# Mutating a nanobody against a bacterial DUF2769 domain-containing protein

The target was a bacterial DUF2769 domain-containing protein, or possibly one domain of it: MGKYDRIDKFGIEKMEKAEYQKRQDYVLKKCKCPACPTYVAGDAPTGYCFPLIGTSKKIQWEKDCVCQTCAIYKEYELTHTFYCTRCSQVCQALKVEGISDQGGGG

The starting binder was a nanobody (VHH) of 117 residues: QVQLVESGGGLVQAGGSLRLSCAASGITGFILEMAWYRQDPGKQRALVARIFIGGSTKYDDSVKGRFTISRDNAKNTVHLQMNSLKPEDTAVYYCNALLAGYFLDYWGQGTQVTVSS

Predicted starting complex, target first:
């Protein structure tokens, strides 16, 4: 097991680029964000843990996070919270590992 | 605006080397992967090499052992070191970047590589 398996929990690097959308659709289908205290009604697309979604443009405050109870969180063994405001799983994992990226909030 | 600017192409003799560079500017998130593609006249662009943000790479079989892709995440640059060049490597080479957020895929303008025998 390589170090990057802990970073790329969705396995993006092992997929063909054309398959990214299928994985994104699966994540969105099971996303629990609409039931979260931090979620703002009408926000879209949800699924902020997935790297191709991006952070919310409507959520201003972190109230509470229910991601740890989400089926996606359990299935892919995610390790962070508040993906909606901070950034996706891979983004937060890269920051913890000390691998720099460019730009904020992505 | 996100822009990808390639450099380093040109004319070289068979057996020679070139180093292609691509700099991304206007980035508002992080670049999940960067890649080099080639295009022959009348054909679709074909993957030459890609590098994922964590450092994982994939190469077309025809360039393995001769080409090396690398990226500098702090500078948002990707390089393709092209060694032991052959006339069949002649093509337009395009830089590609997939940004996190909103499924945004960006392309450079292309740089000509010509390998003479």
């Amino acid at each position: 097991m390589g170090k990057y398996d802990r970073i790329d929990k969705f396995g993006i690097e092992k997929m063909e680029k054309a398959e990214y959308q299928k994985r994104q659709d699966y994540v969105l289908k099971k996303c629990k964000c609409p039931a979260c205290p931090t979620y703002v009604a009408g926000d879209a697309p949800t699924g902020y843990c997935f790297p191709l979604i991006g952070t919310s443009k409507k959520i201003q405050w972190e109230k509470d996070c229910v991601c740890q109870t989400c089926a996606i969180y359990k299935e892919y063994e995610l390790t962070h919270t508040f993906y909606c405001t901070r950034c996706s799983q891979v983004c937060q994992a890269l920051k913890v590992e000390g691998i720099s990226d460019q730009g904020g909030g992505g | 605006q996100v822009q990808l600017v390639e450099s380093g192409g040109g004319l070289v003799q068979a057996g020679g080397s070139l180093r292609l560079s691509c700099a991304a500017s206007g980035i508002t998130g992080f670049i999940l992967e960067m890649a080099w593609y080639r295009q022959d006249p009348g054909k679709q662009r074909a993957l030459v090499a890609r590098i994922f943000i964590g450092g994982s790479t994939k190469y077309d079989d025809s360039v393995k052992g001769r080409f090396t892709i690398s990226r500098d995440n702090a500078k948002n640059t990707v390089h393709l070191q092209m060694n032991s060049l052959k006339p069949e490597d002649t093509a337009v080479y395009y830089c590609n970047a997939l940004l996190a957020g909103y499924f945004l895929d960006y392309w450079g303008q292309g740089t000509q590589v010509t390998v003479s025998s």

Every structure and binding outcome here was computed, and none was measured. Residues are numbered sequentially along each chain, without an antibody numbering scheme.

The site combined helices and loops. On the target, D8, E13, E16 and K17 supplied charge around I12 and Y20, while V90, C91 and L94 offered a nonpolar helical surface, and the loop through P51, L52 and I53 presented backbone for hydrogen bonding.

The starting nanobody used all three CDRs. Its CDR1 laid F30 against target V90 and C91, and its E33 hydrogen-bonded to target Y20. CDR2 met target Y4, the acidic stretch and L94. CDR3 followed the target's L52 loop, with binder N96 and D105 engaging target K17. This design was the first baseline, meaning the best design so far, from which each mutant was made and against which it was judged.

## 1. G29F/F103N

Binder G29, in CDR1, had no consistent contact with the target, while F103, in CDR3, rested against target L52 and shared a backbone hydrogen bond with it. The double mutant was predicted to bind more weakly and was dropped. It could not be placed reliably on the target. Restricting a flexible glycine position or putting a polar amide beside a leucine might have hurt, but the two effects could not be separated.

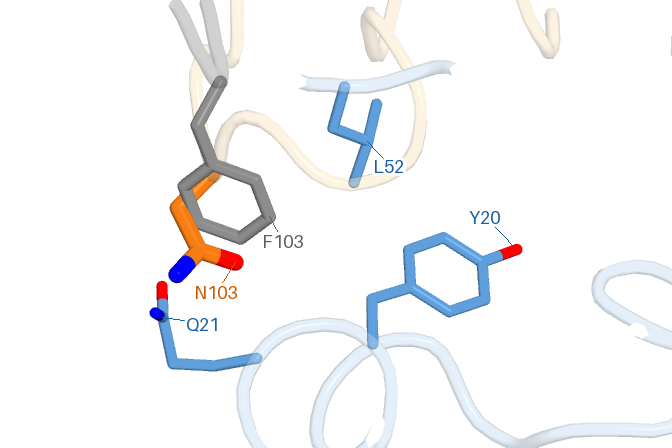
Binder F103N near target Y20, Q21 and L52, with the old side chain in gray, the new one in orange and target residues in blue. Throughout, dashed lines are the polar contacts of just the one model drawn; the discussion ignores those that don't recur across predictions.

## 2. G54Y

In CDR2, binder G54 touched the target only through a hydrogen bond from its backbone to Y4. Tyrosine here was computed to be favorable, and G54Y entered the baseline.

The new side chain lay against target Y4, I7, D8, E13, V90 and L94 and hydrogen-bonded to D8. Binder S56 also reached target Y4. In exchange, binder F52 left target D8, binder Y102 left target K57, and the salt bridge from binder K58 to target E16 opened. The gain probably came from filling space that glycine had left empty.

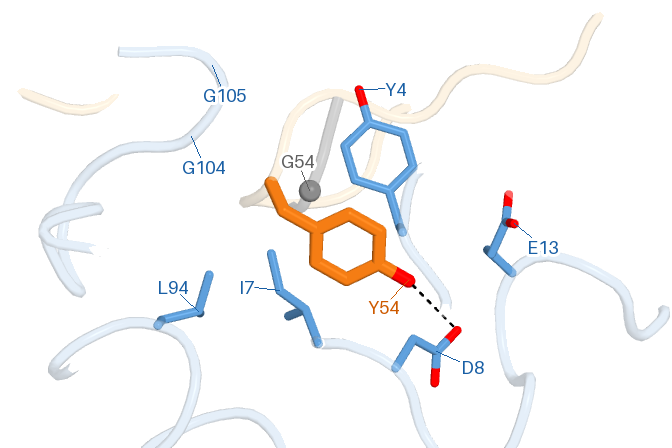
Binder G54Y with target Y4, I7, D8, E13 and L94.

## 3. G101S/F103L

Both mutations fell in CDR3. In the baseline, binder G101 made a backbone hydrogen bond with target L52, and binder F103 lay across target Y20, Q21, Q24 and L52. This mutant was expected to be a much weaker binder, and no dependable arrangement of the complex emerged. Serine may have disfavored a backbone shape open to glycine, or leucine may have covered too little of the ring's footprint.

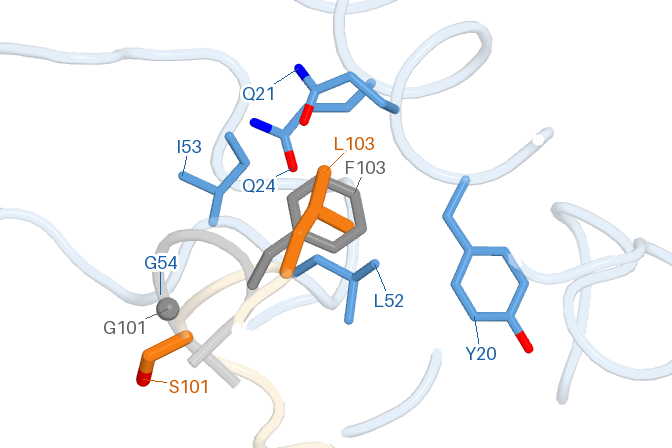
Binder G101S/F103L beside target Y20, Q21, Q24 and L52.

## 4. Y54G/L104S

Binder Y54, which spanned the target from Y4 to L94, went back to glycine, and L104, a CDR3 residue with no regular target partner, became serine. The pair was computed to be unfavorable, so Y54 stayed.

The nanobody shifted, and its G54 backbone again bonded to target Y4. Binder F52 and K58 recovered their contacts with target D8 and E16, respectively, binder F30 reached target K95, and binder S56 lost target Y4. Given mutant 2, removing the tyrosine was the likelier cause, although L104S was not tested alone.

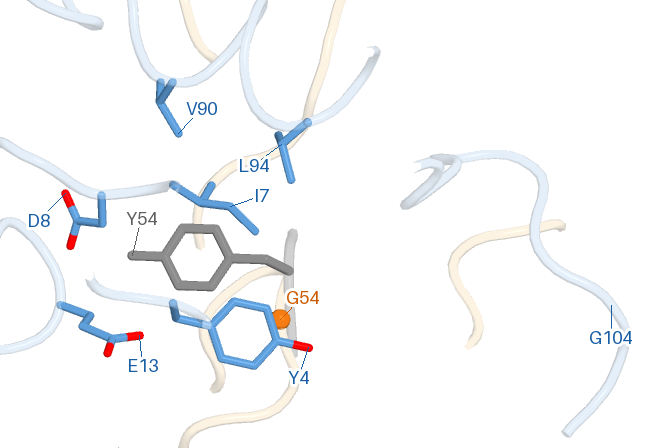
Binder Y54G with target Y4, I7, D8, E13, V90 and L94.

## 5. I53N

The binder's I53, in CDR2, sat against target L94 and D101. With asparagine there, the nanobody was predicted to bind far more weakly, and its position on the target became uncertain. Asparagine is similar in size but polar, so the likely problem was burying an amide against a leucine that could not replace its hydrogen bonds to water.

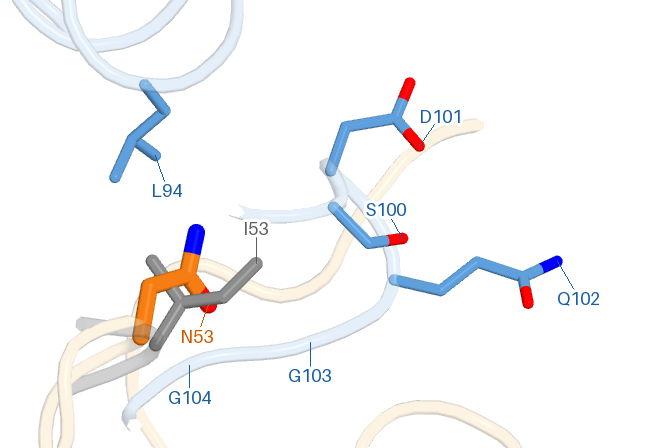
Binder I53N near target L94, S100, D101 and Q102.

## 6. K58I

Binder K58, in CDR2, only grazed target E13 in this baseline. Isoleucine was computed to be strongly unfavorable and left no trustworthy model of the complex. So light a contact did not explain so large an effect. The lysine had paired with target E16 in other models, so its charge may have mattered near this acidic stretch even without a fixed salt bridge.

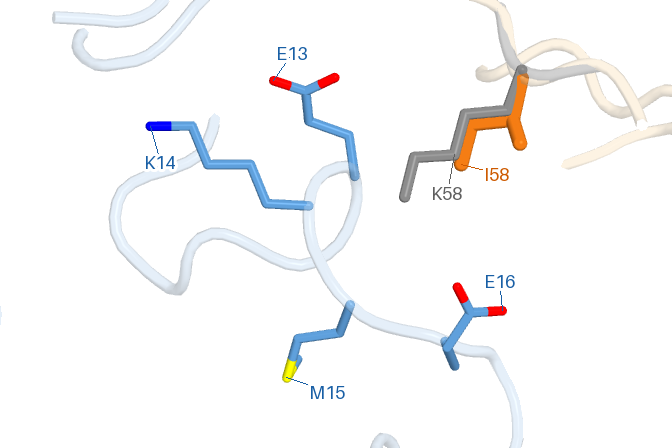
Binder K58I alongside target E13, K14, M15 and E16.

## 7. F52R

The ring of binder F52, in CDR2, leaned on target I12 and E13. The arginine mutant was expected to be a far weaker binder and had no well-defined binding mode. Although the neighborhood was acidic, the ring had probably been using the nonpolar surface of the isoleucine and the glutamate's carbon stem, where a charged group would be costly to bury.

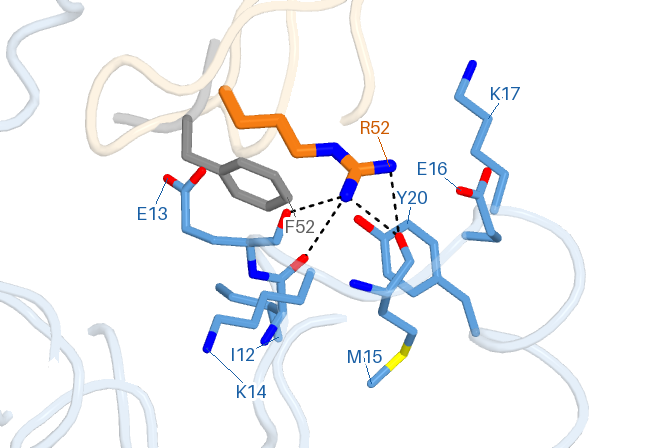
Binder F52R with target I12, E13, E16, K17 and Y20.

## 8. Y54G/L98F

This mutant removed the binder's Y54 side chain, which touched target Y4, D8 and their neighbors, and enlarged L98, a CDR3 residue lying against target Y20 and L52. It was predicted to bind much more weakly, with no reliable placement. The drop exceeded that of mutant 4, which also carried Y54G. That suggested an added cost from phenylalanine, perhaps through crowding, though L98F was never made alone.

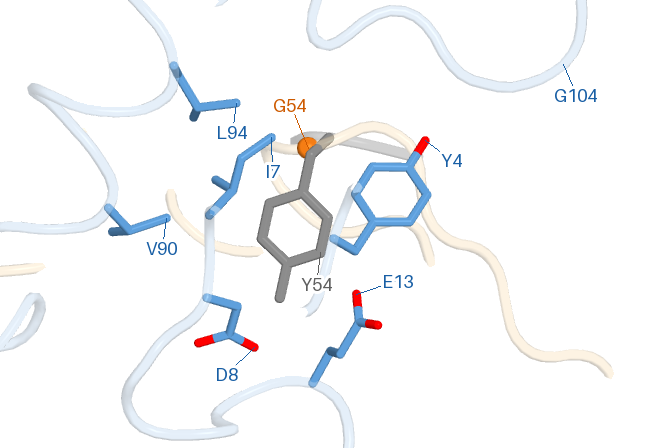
Binder Y54G among target Y4, I7, D8, E13, V90 and L94.

## 9. F52Y

Here a hydroxyl was added to binder F52, the ring that met target I12 and E13. The change was computed to be highly unfavorable, and the complex was too uncertain for its contacts to be read. Since the ring was preserved, a plausible inference was that its tip had no room or no hydrogen-bonding partner for the extra oxygen.

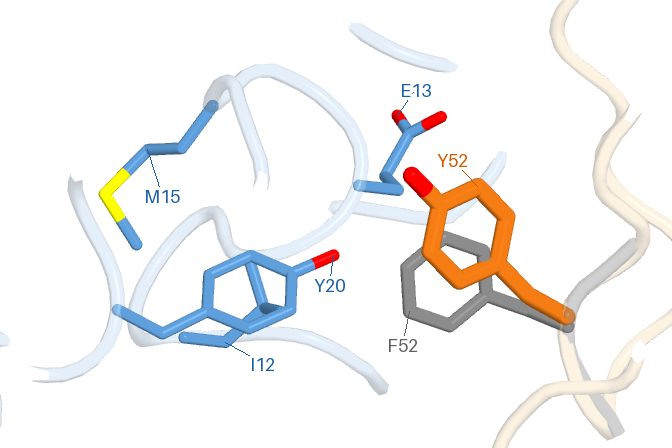
Binder F52Y near target I12, E13, M15 and Y20.

## 10. F30N/R50I

Binder F30, in CDR1, contacted target L94 and D101. Binder R50, in CDR2, hydrogen-bonded to target Y20 and to the backbone of target E13 and M15. Replacing both gave what was expected to be a much weaker binder, without a credible docked structure. One mutation removed nonpolar surface and the other removed hydrogen-bond donors, and either could have accounted for the loss.

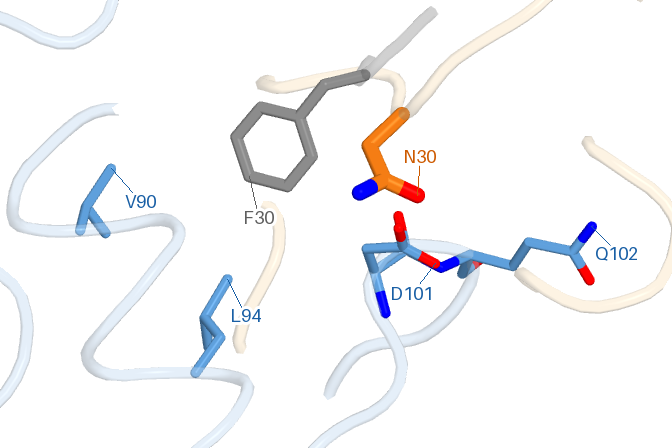
Binder F30N beside target V90, L94, D101 and Q102.

## 11. Y54V

Valine replaced binder Y54, with its broad footprint from target Y4 to L94 and its hydrogen bond to target D8. The mutant was predicted to bind about as tightly as the baseline, which kept its tyrosine.

Valine touched only target Y4. Binder K58 regained its salt bridge to target E16 and binder G101 gained a backbone hydrogen bond with target I53, while binder R50 lost its bond to the backbone of target E13. This qualified the reading of mutant 2, since the ring and its hydrogen bond appeared dispensable. A modest side chain against target Y4, or a backbone less flexible than glycine's, may have sufficed, or the gains elsewhere may have compensated.

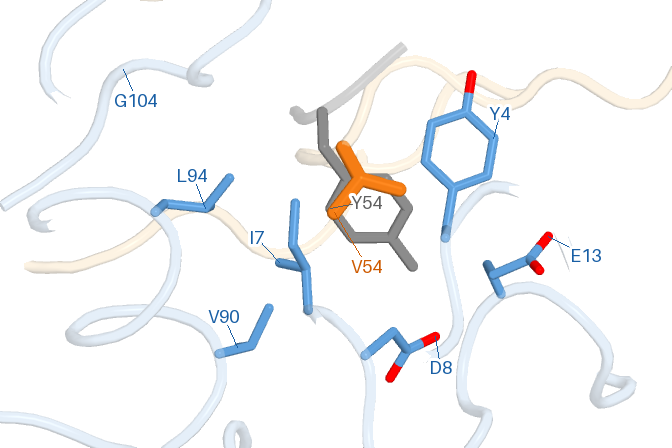
Binder Y54V with target Y4, I7, D8, E13, V90 and L94.

## 12. R50K/F103I

Binder R50 donated hydrogen bonds to target E13, M15 and Y20, and binder F103 covered target Y20, Q21, Q24 and L52. Together, the mutations were computed to be strongly unfavorable, and the nanobody's orientation was unresolved. Charge and hydrophobicity had been conserved, which pointed to shape. Lysine lacks arginine's planar array of donors and isoleucine lacks a flat ring, but neither mutation could be singled out.

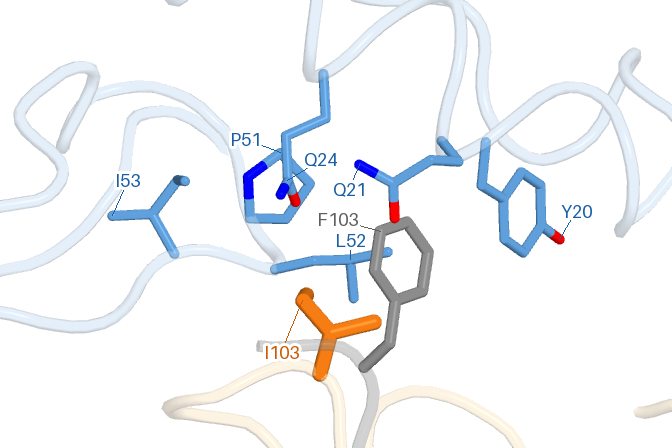
Binder F103I near target Y20, Q21, Q24 and L52.

## 13. F52K

Lysine took the place of binder F52, next to target I12 and E13. Weaker binding was predicted, again without a dependable structure. The penalty was smaller than for arginine or tyrosine, and there were no contacts to say why. All three replacements introduced a polar group, consistent with a position that preferred a wholly nonpolar side chain.

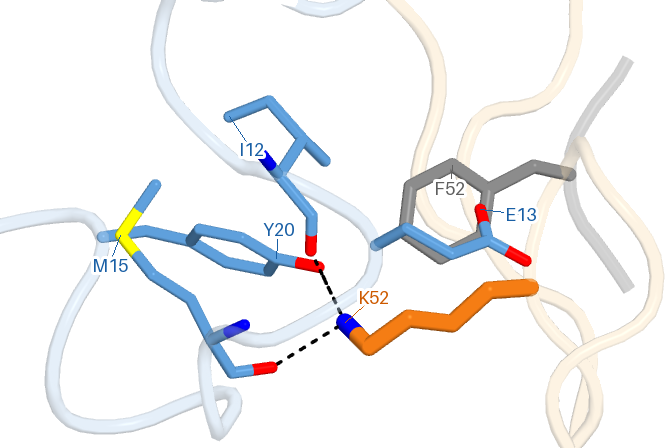
Binder F52K with target I12, E13, M15 and Y20.

## 14. Y102P

Binder Y102, in CDR3, held the target through a main-chain hydrogen bond with L52. The proline mutant was predicted to bind more tightly, and Y102P joined G54Y in the baseline.

Proline, which has no backbone NH to donate, only brushed target L52, I53 and G54. Binder F103 now made a backbone hydrogen bond with target L52, and binder K58 paired with target E16. With so little direct contact, proline may have helped by restricting CDR3 to a shape that suited the target loop.

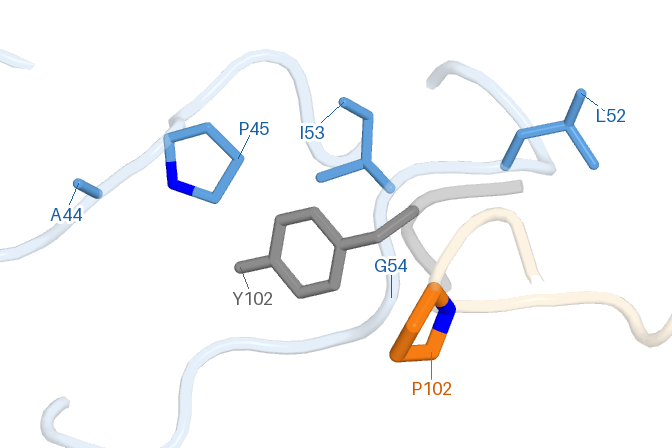
Binder Y102P beside target A44, P45, L52, I53 and G54.

## 15. I53V/L104S

Binder I53, then resting on target L94, was shortened by one carbon, and binder L104, still without a persistent target contact, became serine. The result was expected to be a stronger binder, and both mutations were carried forward.

Valine kept the contact with target L94, and serine found no lasting partner. Elsewhere, binder F30 reached target V90, binder L32 met target L52, and binder L98 traded target L52 for K17. Backbone hydrogen bonds from binder G101 and F103 to target P51 and L52 were lost. The interface may have settled into better nonpolar packing, but the contacts did not reveal which mutation was responsible.

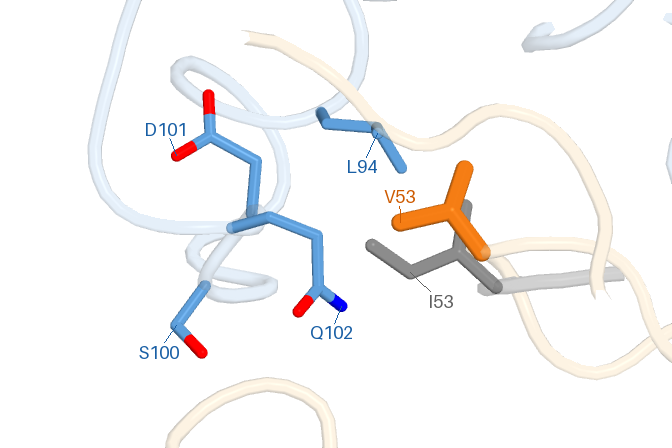
Binder I53V near target L94, S100, D101 and Q102.

## 16. F52Y

In the updated baseline, binder F52 still lay against target I12 and E13 when it was changed to tyrosine. The mutant was predicted to bind far more weakly and was discarded. As in mutant 9, no convincing complex emerged, suggesting that intolerance of the hydroxyl was a local property that had survived the changes nearby.

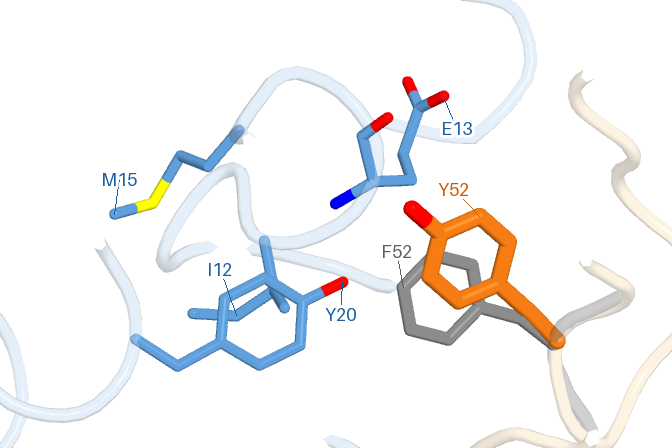
Binder F52Y with target I12, E13, M15 and Y20.

## The resulting design

The best design overall was mutant 15, carrying I53V/G54Y/Y102P/L104S relative to the start: QVQLVESGGGLVQAGGSLRLSCAASGITGFILEMAWYRQDPGKQRALVARIFVYGSTKYDDSVKGRFTISRDNAKNTVHLQMNSLKPEDTAVYYCNALLAGPFSDYWGQGTQVTVSS

It was predicted to bind far more tightly than the starting nanobody, although its interface was modelled with only moderate confidence.

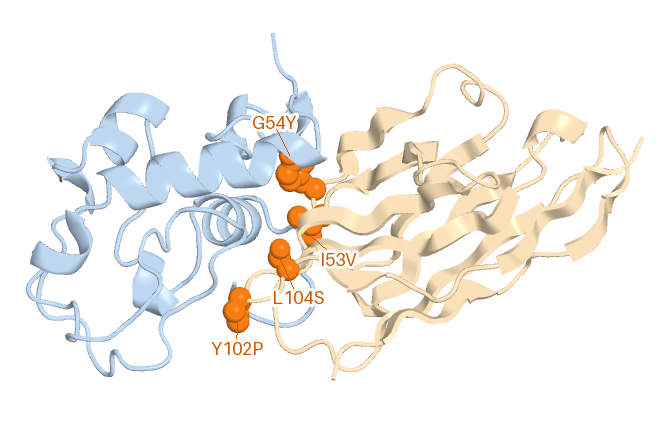
The whole final complex, with the target in pale blue, the binder in pale orange and side chains that differ from the start as orange spheres.

## What this target wants from a binder

The clearest predicted preferences lay in the binder's CDR2. They favored phenylalanine at 52 against target I12 and E13, a branched nonpolar residue at 53 against target L94, tyrosine or valine over glycine at 54 beside target Y4, and lysine over isoleucine at 58 near target E16.

In CDR3, the predictions favored proline at 102, next to the target's L52 loop. They also supported keeping binder F30, R50, L98, G101 and F103, though these were changed only in double mutants, and serine at 104 was favored only alongside V53. Binder E33 still bonded to target Y20 in the final model, as did binder N96 and D105 to target K17, but these polar contacts were never tested.

The changes to avoid, on these predictions, were polar or charged groups at binder 52, an amide at 53, and an aliphatic replacement for K58. Chemical similarity was no guarantee, since a single added hydroxyl on F52 was computed to be strongly unfavorable in both backgrounds tried.